The surface this binder covers is built mostly from β-strands, with helical segments and a short stretch of loop alongside, and it mixes nonpolar side chains with charged ones. It belongs to a phage ABA sandwich domain-containing protein from Planctomycetota, and the binder is a nanobody of 123 residues.

The target sequence, which may be one domain of the protein, is: MKVGTGLELAIDELYCTGWSALDSIGCEHTGDGKVYPSVVRVQKEFAQLGYELQVGHIQLFDCFRAEWTDVVGNPVGAVVGSSEIEAAIYALARLRRNLKVGVNP

The starting nanobody is: QVQLQESGGGLVQAGGSLRLSCTTSGFTESIFLVSWFRQAPGEEREFVGAILIQLGKTDYADSVKGRFTISRDNAKNTFYLQMNSLKTEDTAVYYCAASDTPTTYAEEYFNYWGQGTQVTVSS

Co-folded model of the target and the binder:
Amino acid sequence: MKVGTGLELAIDELYCTGWSALDSIGCEHTGDGKVYPSVVRVQKEFAQLGYELQVGHIQLFDCFRAEWTDVVGNPVGAVVGSSEIEAAIYALARLRRNLKVGVNP
Amino acid sequence: QVQLQESGGGLVQAGGSLRLSCTTSGFTESIFLVSWFRQAPGEEREFVGAILIQLGKTDYADSVKGRFTISRDNAKNTFYLQMNSLKTEDTAVYYCAASDTPTTYAEEYFNYWGQGTQVTVSS
């Protein structure tokens, strides 16, 4: 299984949304010390915003799908990644971008 | 309203090439997989190949691997099936399909289908 650069890209995308750990609880570090949330931390952040995130393995492509539902259980969105953590981080980045789309210009 | 429409089918000589198009509209973020299937007369519909939209990864049935290639355009509204080194056994109606329900290439997991386009390979 090929990993690595996909995770770094996902972390960069997340930070581009303005995300920060505020603390290190439930976070991991890259070899260069950059902080990123674990899957559990991402799931907690989804829950705090009123969504439920599930991450599952897709055997067909040996990849992972992160998908989330709203408070009534309706599907809201989904992303895929090459690892469980990559998919979760892309999902959080996607959710944060979607929440920001209605701000301005 | 998700829609798919195939085009590009026709008659081609064995050993030749043909490119099918699948023009899409109305895709939601939950749709993650576009696949090609084919059905010869009297046969069950069979998987040909698939593309995982967000990652661009492809997978193919053994019978077409190395000969067929799936791609998409830069506008992200058209998917292609490039068919090279065609054989008479490739004769079939070709369908494109999309799935938001992810776990196998069984046709019941594909929610949206085109109408199909005929490919006929002559000797």
């Amino acid at each position: 299984m090929k990993v690595g650069t996909g995770l770094e890209l996902a972390i960069d995308e997340l930070y581009c949304t303005g995300w920060s750990a505020l603390d290190s609880i439930g976070c991991e570090h890259t070899g260069d010390g950059k902080v990123y949330p674990s899957v559990v931390r991402v799931q907690k952040e989804f829950a705090q915003l009123g969504y439920e995130l599930q991450v599952g393995h897709i055997q067909l492509f040996d990849c992972f799908r992160a998908e989330w539902t709203d408070v009534v259980g309706n599907p809201v969105g989904a992303v895929v990644g090459s690892s469980e953590i990559e998919a979760a981080i892309y999902a959080l980045a996607r959710l944060r971008r979607n929440l920001k789309v209605g701000v301005n210009p | 309203q998700v829609q798919l429409q195939e085009s590009g089918g026709g008659l081609v000589q064995a050993g030749g090439s043909l490119r099918l198009s699948c023009t899409t509209s109305g895709f939601t973020e939950s749709i993650f997989l576009v696949s090609w299937f084919r059905q010869a007369p009297g046969e069950e519909r069979e998987f040909v190949g698939a593309i995982l939209i967000q990652l661009g990864k492809t997978d193919y049935a053994d019978s077409v691997k190395g000969r067929f290639t799936i791609s998409r355009d830069n506008a992200k509204n058209t998917f292609y099936l490039q068919m090279n080194s065609l054989k008479t056994e490739d004769t079939a109606v070709y369908y494109c399909a999309a799935s938001d329900t992810p776990t196998t290439y069984a046709e019941e997991y594909f929610n949206y289908w085109g109408q199909g386009t005929q490919v006929t390979v002559s000797s």

Numbering runs sequentially along each chain and follows no antibody scheme. On the target, the strands supply Ile58, Asp62, Cys63, Arg65 and the run from Ala78 to Gly81, the helices supply Leu60, Phe61, Glu86 and Arg94, and the loop supplies Ser82. Every structure and outcome here reflects a computed view of the interface, and none is a laboratory measurement.

Each trial makes one or two substitutions in the nanobody's binding loops, CDR1, CDR2 and CDR3, and is compared with the running best. At first that is the starting design, which cannot be placed on the target with confidence.

Trial 1 changes Asp100 to Asn and Thr104 to Arg, both in CDR3, and the variant's predicted binding underperforms the running best. The pair removes a negative charge and adds a positive one. The nanobody has no reliable placement before or after, so contacts cannot explain the decline, and neither substitution is kept.

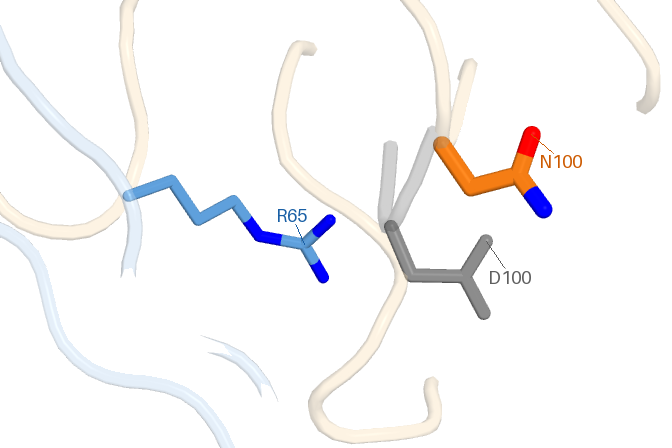
Asp100 to Asn is shown with target Arg65, with the old side chain in gray, the new one in orange and the target in blue. The close-ups each come from a single predicted structure, whose polar contacts are dashed; the text counts only contacts that most of the models share.

Trial 2 changes Gln54 to Tyr in CDR2, and this variant is expected to bind the target worse. A flexible amide that can both donate and accept hydrogen bonds gives way to a bulky aromatic ring. The binding geometry remains uncertain, and Gln54 stays.

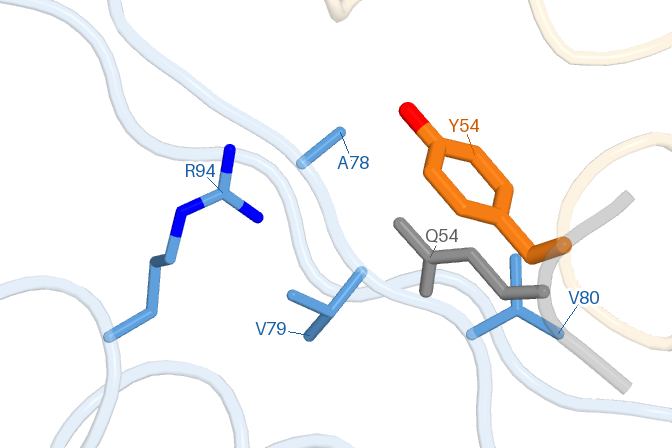
Gln54 to Tyr is shown with target Ala78, Val79, Val80 and Arg94.

If we introduce Phe32 to Trp in CDR1 and Gln54 to Trp in CDR2, as trial 3 does, we see looser predicted binding. Tryptophan offers a broad surface to bury, but that helps only where there is room to receive it. No dependable arrangement emerges to show which substitution is responsible.

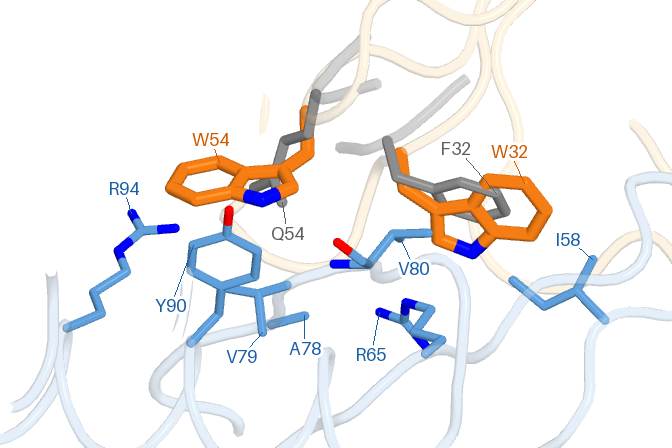
Phe32 to Trp and Gln54 to Trp are shown with target Ile58, Arg65, Ala78 to Val80, Tyr90 and Arg94.

In trial 4, Gln54 to Phe in CDR2 with Thr104 to Trp in CDR3 is predicted to impair binding. Both replace polar side chains with rings, and the complex is still poorly defined. Tyr, Trp and Phe at position 54 have now each appeared in a poorer variant, although only Tyr was tried alone.

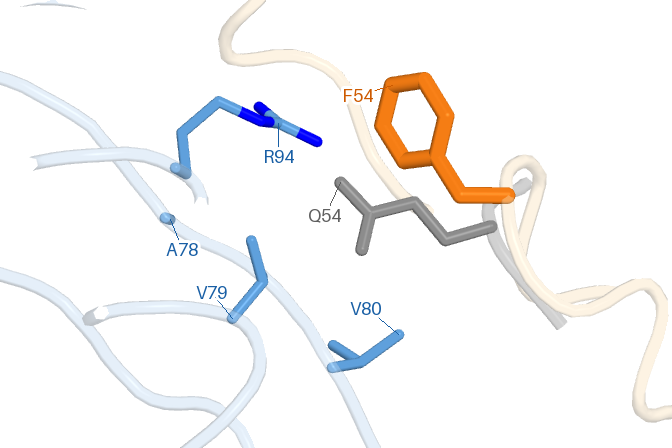
Gln54 to Phe is shown with target Ala78, Val79, Val80 and Arg94.

Trial 5 pairs Glu29 to Lys in CDR1 with Leu52 to Tyr in CDR2, leaving the nanobody a weaker binder by prediction. One substitution reverses a charge and the other enlarges a nonpolar side chain. There are no trustworthy contacts to compare, and the starting design remains the running best.

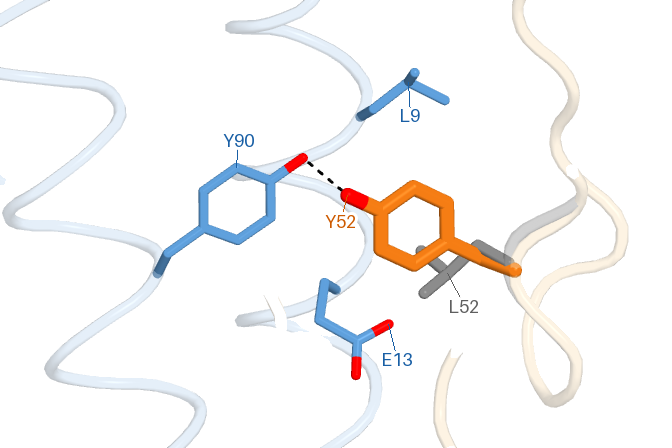
Leu52 to Tyr is shown with target Leu9, Glu13 and Tyr90, with the old binder laid onto the new pose.

Trial 6 changes Thr103 to Glu in CDR3, and the variant's predicted binding far outperforms the running best. The nanobody now takes a defined position, with Glu103 lying against target Ile58 and forming a salt bridge with target Arg65. Glutamate plausibly suits this spot because its methylene groups can cover a nonpolar neighbor while its carboxylate reaches a positive charge, which short, neutral threonine cannot match. Glu103 is carried forward.

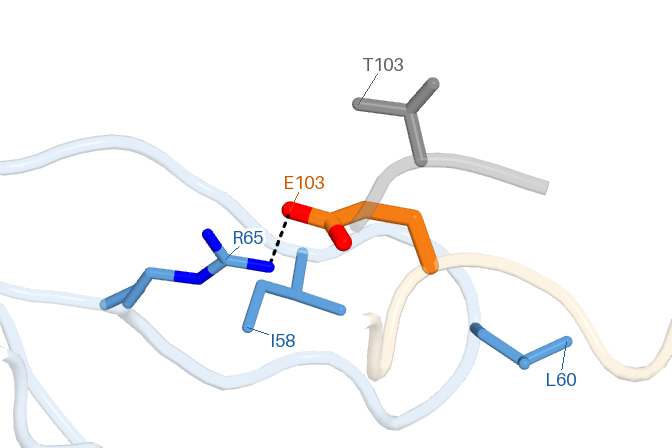
Thr103 to Glu is shown with target Ile58, Leu60 and Arg65.

Trial 7 changes Pro102 to Val in CDR3, and the variant is expected to bind about equally well. Valine rests against target Ile58 as proline did, so it appears to be a fair nonpolar stand-in. Elsewhere, binder Leu55 leaves target Cys63, and binder Glu103 loses its salt bridge with target Arg65. The level outcome warns against treating any single modelled contact as indispensable. Pro102 stays.

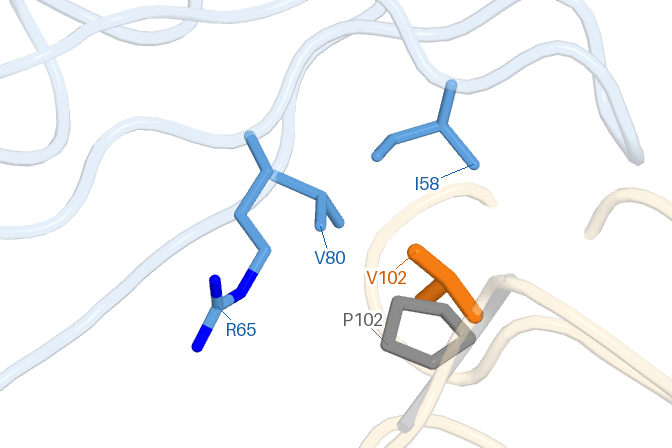
Pro102 to Val is shown with target Ile58, Arg65 and Val80.

If we introduce Pro102 to Ala, in trial 8, we see looser computed binding. Alanine gives up the packing against target Ile58 and only grazes target Leu60. The interface also shifts: binder Phe32 leaves target Ala78 and Val79, and binder Leu55 leaves target Cys63, while binder Asp59 meets target Phe61 and the backbone of binder Asp100 hydrogen-bonds to target Arg65. Since valine is tolerated, position 102 seems to need nonpolar bulk more than proline's rigidity.

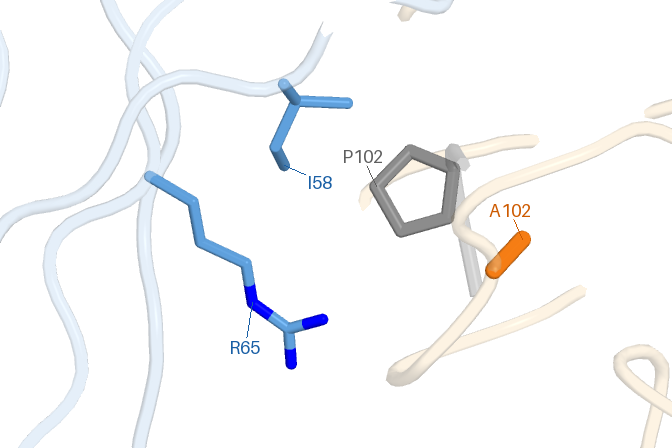
Pro102 to Ala is shown with target Ile58 and Arg65.

In trial 9, Asp100 to Glu with Tyr105 to Thr, both in CDR3, is predicted to improve binding. Either acid at position 100 only brushes target Arg65. Tyr105 lay against target Leu60 and Phe61, whereas the smaller Thr105 just reaches Leu60, and binder Asp59 now settles against target Phe61. These contacts do not clearly explain the gain, and neither substitution can be credited alone. Both join Glu103 in the running best.

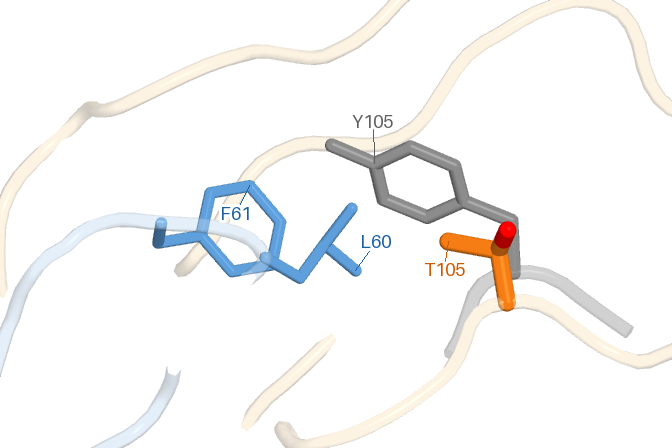
Tyr105 to Thr is shown with target Leu60 and Phe61.

Trial 10 combines Phe32 to Val in CDR1 with Lys57 to Val in CDR2, leaving a far weaker predicted binder. In the running best, Phe32 covers target Ala78, Val79 and Val80, while Lys57 lies along target Phe61 and hydrogen-bonds to the target backbone at Phe61 and Asp62. Valine has neither the ring's breadth nor lysine's reach and amino group. With both changes made, the nanobody can no longer be placed reliably.

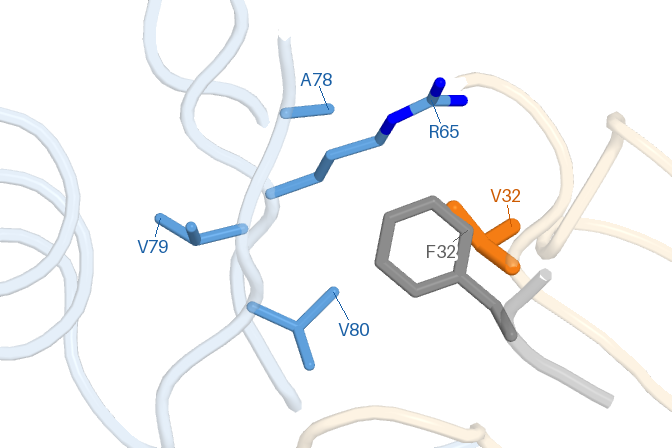
Phe32 to Val is shown with target Arg65, Ala78, Val79 and Val80.

Trial 11 changes only Phe32 to Ile, and the variant's modelled binding underperforms the running best by a wide margin. Close packing along the target's Ala78 to Val80 strand dwindles to glancing contact with its Arg65, Ala78 and Val80, and binder Glu103 comes off target Ile58. Isoleucine is thoroughly hydrophobic, so the size and flat shape of the phenyl ring are probably what matter.

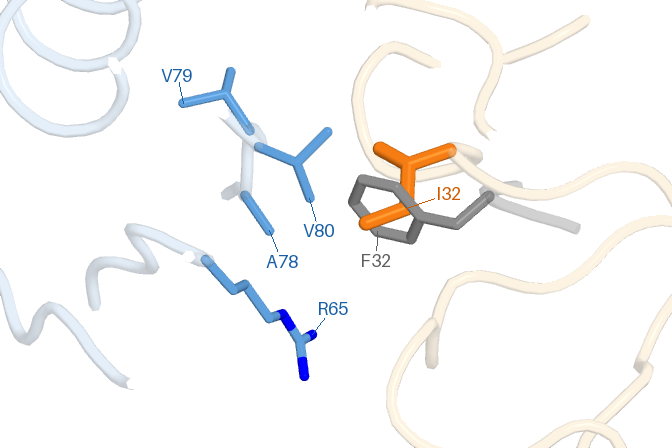
Phe32 to Ile is shown with target Arg65, Ala78, Val79 and Val80.

Trial 12 changes Glu100 to Asp and Glu103 to Gln in CDR3, and the variant is expected to bind far worse. Asp100 loses the light contact with target Arg65. Gln103 still lies against target Ile58, but its neutral amide cannot form the salt bridge. Because glutamine nearly matches glutamate in shape, the result suggests that charge matters at 103, though the shortening at 100 may share the blame.

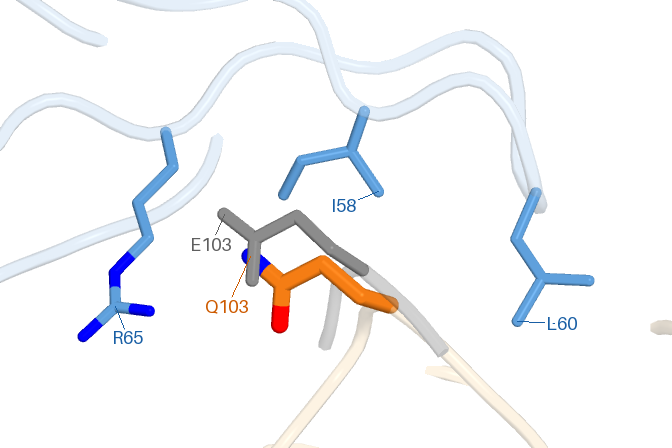
Glu103 to Gln is shown with target Ile58, Leu60 and Arg65.

If we introduce Glu103 to Asp and Phe110 to Tyr in CDR3, in trial 13, we see looser predicted binding. Aspartate keeps the charge but is one methylene shorter, and it loses the salt bridge and only skims target Ile58 and Leu60. Binder Pro102 gains contact with target Val80, while binder Asp59 leaves target Phe61. Neither ring at 110 consistently meets the target, so lost reach at 103 is the likelier cause, although it is not isolated.

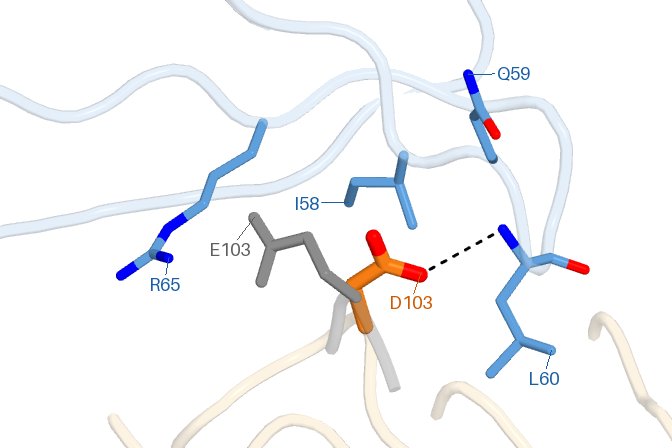
Glu103 to Asp is shown with target Ile58, Gln59, Leu60 and Arg65.

In trial 14, Glu100 to Leu with Glu103 to Tyr is predicted to impair binding. Leu100 makes no lasting contact with the target. Tyr103 lies against target Ile58 and Arg65, with a hydrogen bond to the arginine in place of the salt bridge. Removing both acids near a positive side chain may cost more than the ring's packing returns.

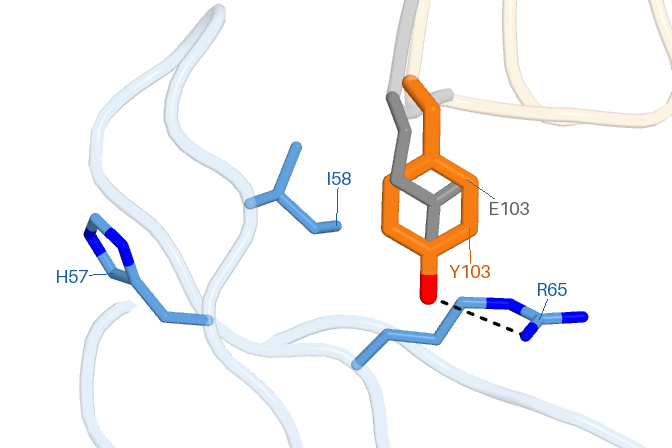
Glu103 to Tyr is shown with target His57, Ile58 and Arg65.

Trial 15 changes Glu103 to Ile alone, leaving the nanobody a weaker binder in the prediction. The salt bridge disappears, and isoleucine makes only faint contact with target Ile58, Leu60 and Arg65. A nonpolar residue might seem a natural partner for target Ile58, but this shorter, branched one appears to replace neither glutamate's packing nor its charge.

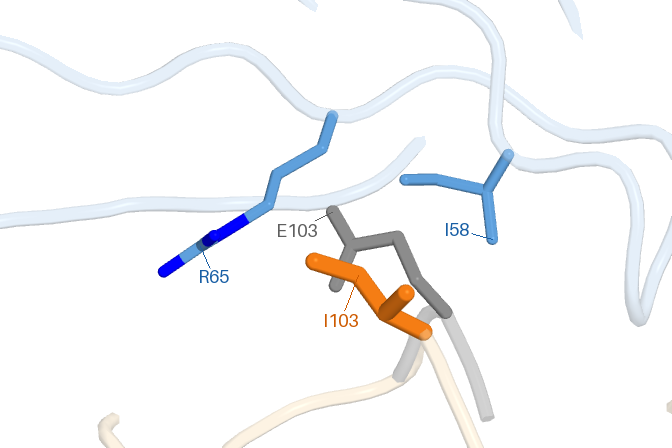
Glu103 to Ile is shown with target Ile58 and Arg65.

Trial 16 changes Gln54 to Leu in CDR2 and Thr105 to Val in CDR3, and the variant's computed binding underperforms the running best. Gln54 rests against target Val80 and hydrogen-bonds to its backbone, whereas Leu54 holds no steady contact. Val105 brushes target Leu60 much as threonine did. The contacts therefore point toward the loss of the amide at 54, though they cannot clear the change at 105.

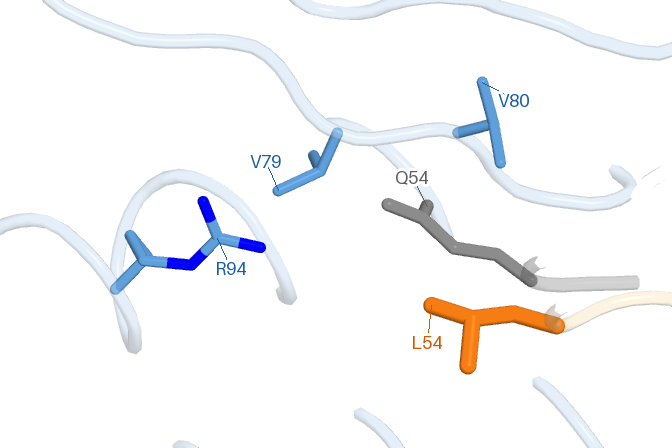
Gln54 to Leu is shown with target Val79, Val80 and Arg94.

Trial 17 changes Gln54 to Ile and Glu103 to Tyr, and the variant is expected to bind far worse. Ile54 still sits against target Val80 but cannot make the backbone hydrogen bond. Tyr103 covers target Ile58 and Arg65, this time with no hydrogen bond to replace the salt bridge, and binder Asp59 leaves target Phe61. Both substituted positions keep their packing and lose their polar links, which suggests that filling the space is not enough.

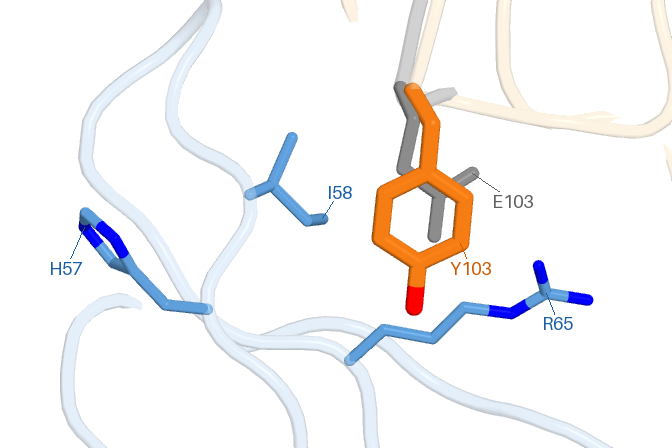
Glu103 to Tyr is shown with target His57, Ile58 and Arg65.

If we introduce Phe32 to Trp in CDR1 and Thr104 to Tyr in CDR3, in trial 18, we see much looser predicted binding. Trp32 keeps target Val80 but trades the target's Ala78 and Val79 for its Ile58 and Arg65. Where Thr104 only grazed target Leu60, Tyr104 lies across target Ile58, Leu60 and Phe61 and hydrogen-bonds to the Leu60 backbone.

The effects spread. Binder Glu29 gains hydrogen bonds with target Asn98 and, backbone to backbone, with target Ala78, and binder Ser30 bonds to the backbone of target Gly77. Meanwhile binder Glu29 and Leu55 lose their packing against target Arg94 and Cys63, respectively, and binder Lys57 loses its bond to the backbone of target Asp62. The larger rings may push the loops into a poorer fit, so new contacts alone are no sign of progress.

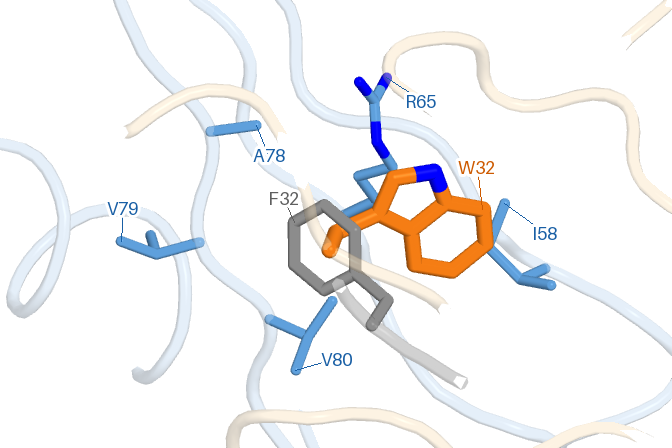
Phe32 to Trp is shown with target Ile58, Arg65 and Ala78 to Val80.

In trial 19, Leu55 to Tyr in CDR2 is predicted to impair binding. Leucine nestles against target Cys63, Val80 and Gly81. Tyrosine keeps the latter two, leaves Cys63 and extends to target Ser82, hydrogen-bonding to its backbone and to target Glu86. Such bonds must compete with water, and they may not repay the loss of leucine's compact nonpolar fit. Leu55 stays.

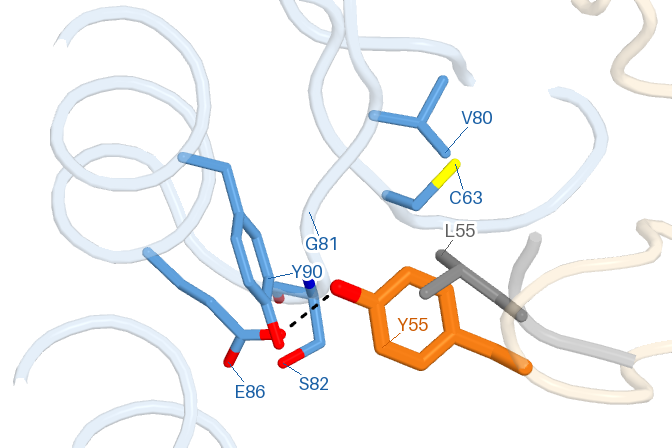
Leu55 to Tyr is shown with target Cys63, Val80, Gly81, Ser82, Glu86 and Tyr90.

The best design overall is the variant from trial 9, which carries Asp100 to Glu, Thr103 to Glu and Tyr105 to Thr. It is predicted to bind far better than the start, and its interface is modelled with moderate confidence.

Its sequence is: QVQLQESGGGLVQAGGSLRLSCTTSGFTESIFLVSWFRQAPGEEREFVGAILIQLGKTDYADSVKGRFTISRDNAKNTFYLQMNSLKTEDTAVYYCAASETPETTAEEYFNYWGQGTQVTVSS

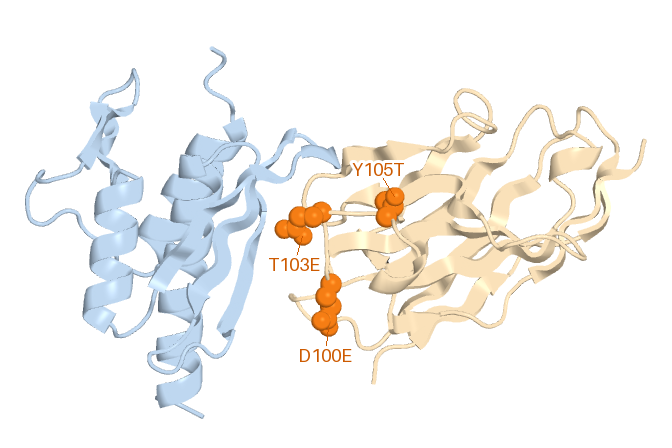
The whole final complex is shown with the target in pale blue, the binder in pale orange and the side chains that differ from the start as orange spheres.

Against this target, the predictions favor a binder that combines well-fitted packing with a few polar links. In CDR3 they favor glutamate at 103, long enough to lie along target Ile58 and pair with target Arg65, beside proline or valine at 102. Glu100 and Thr105 are favored as a pair. In CDR1 they favor phenylalanine at 32 over the target's Ala78 to Val80 strand. In CDR2 they favor glutamine at 54, bonded to the backbone of target Val80, and leucine at 55, against target Cys63, Val80 and Gly81.

The modelled interface also gathers binder Leu33, Leu52, Lys57 and Asp59 around target Phe61, and pairs binder Glu29 with target Arg94 in a salt bridge, although no trial isolates these positions. The predictions argue against shrinking the side chains at 32 or 102 and against shortening or neutralizing the acid at 103. They also disfavor variants with aromatic or aliphatic residues at 54, or with larger rings at 32, 55 or 104, even when those rings make new contacts.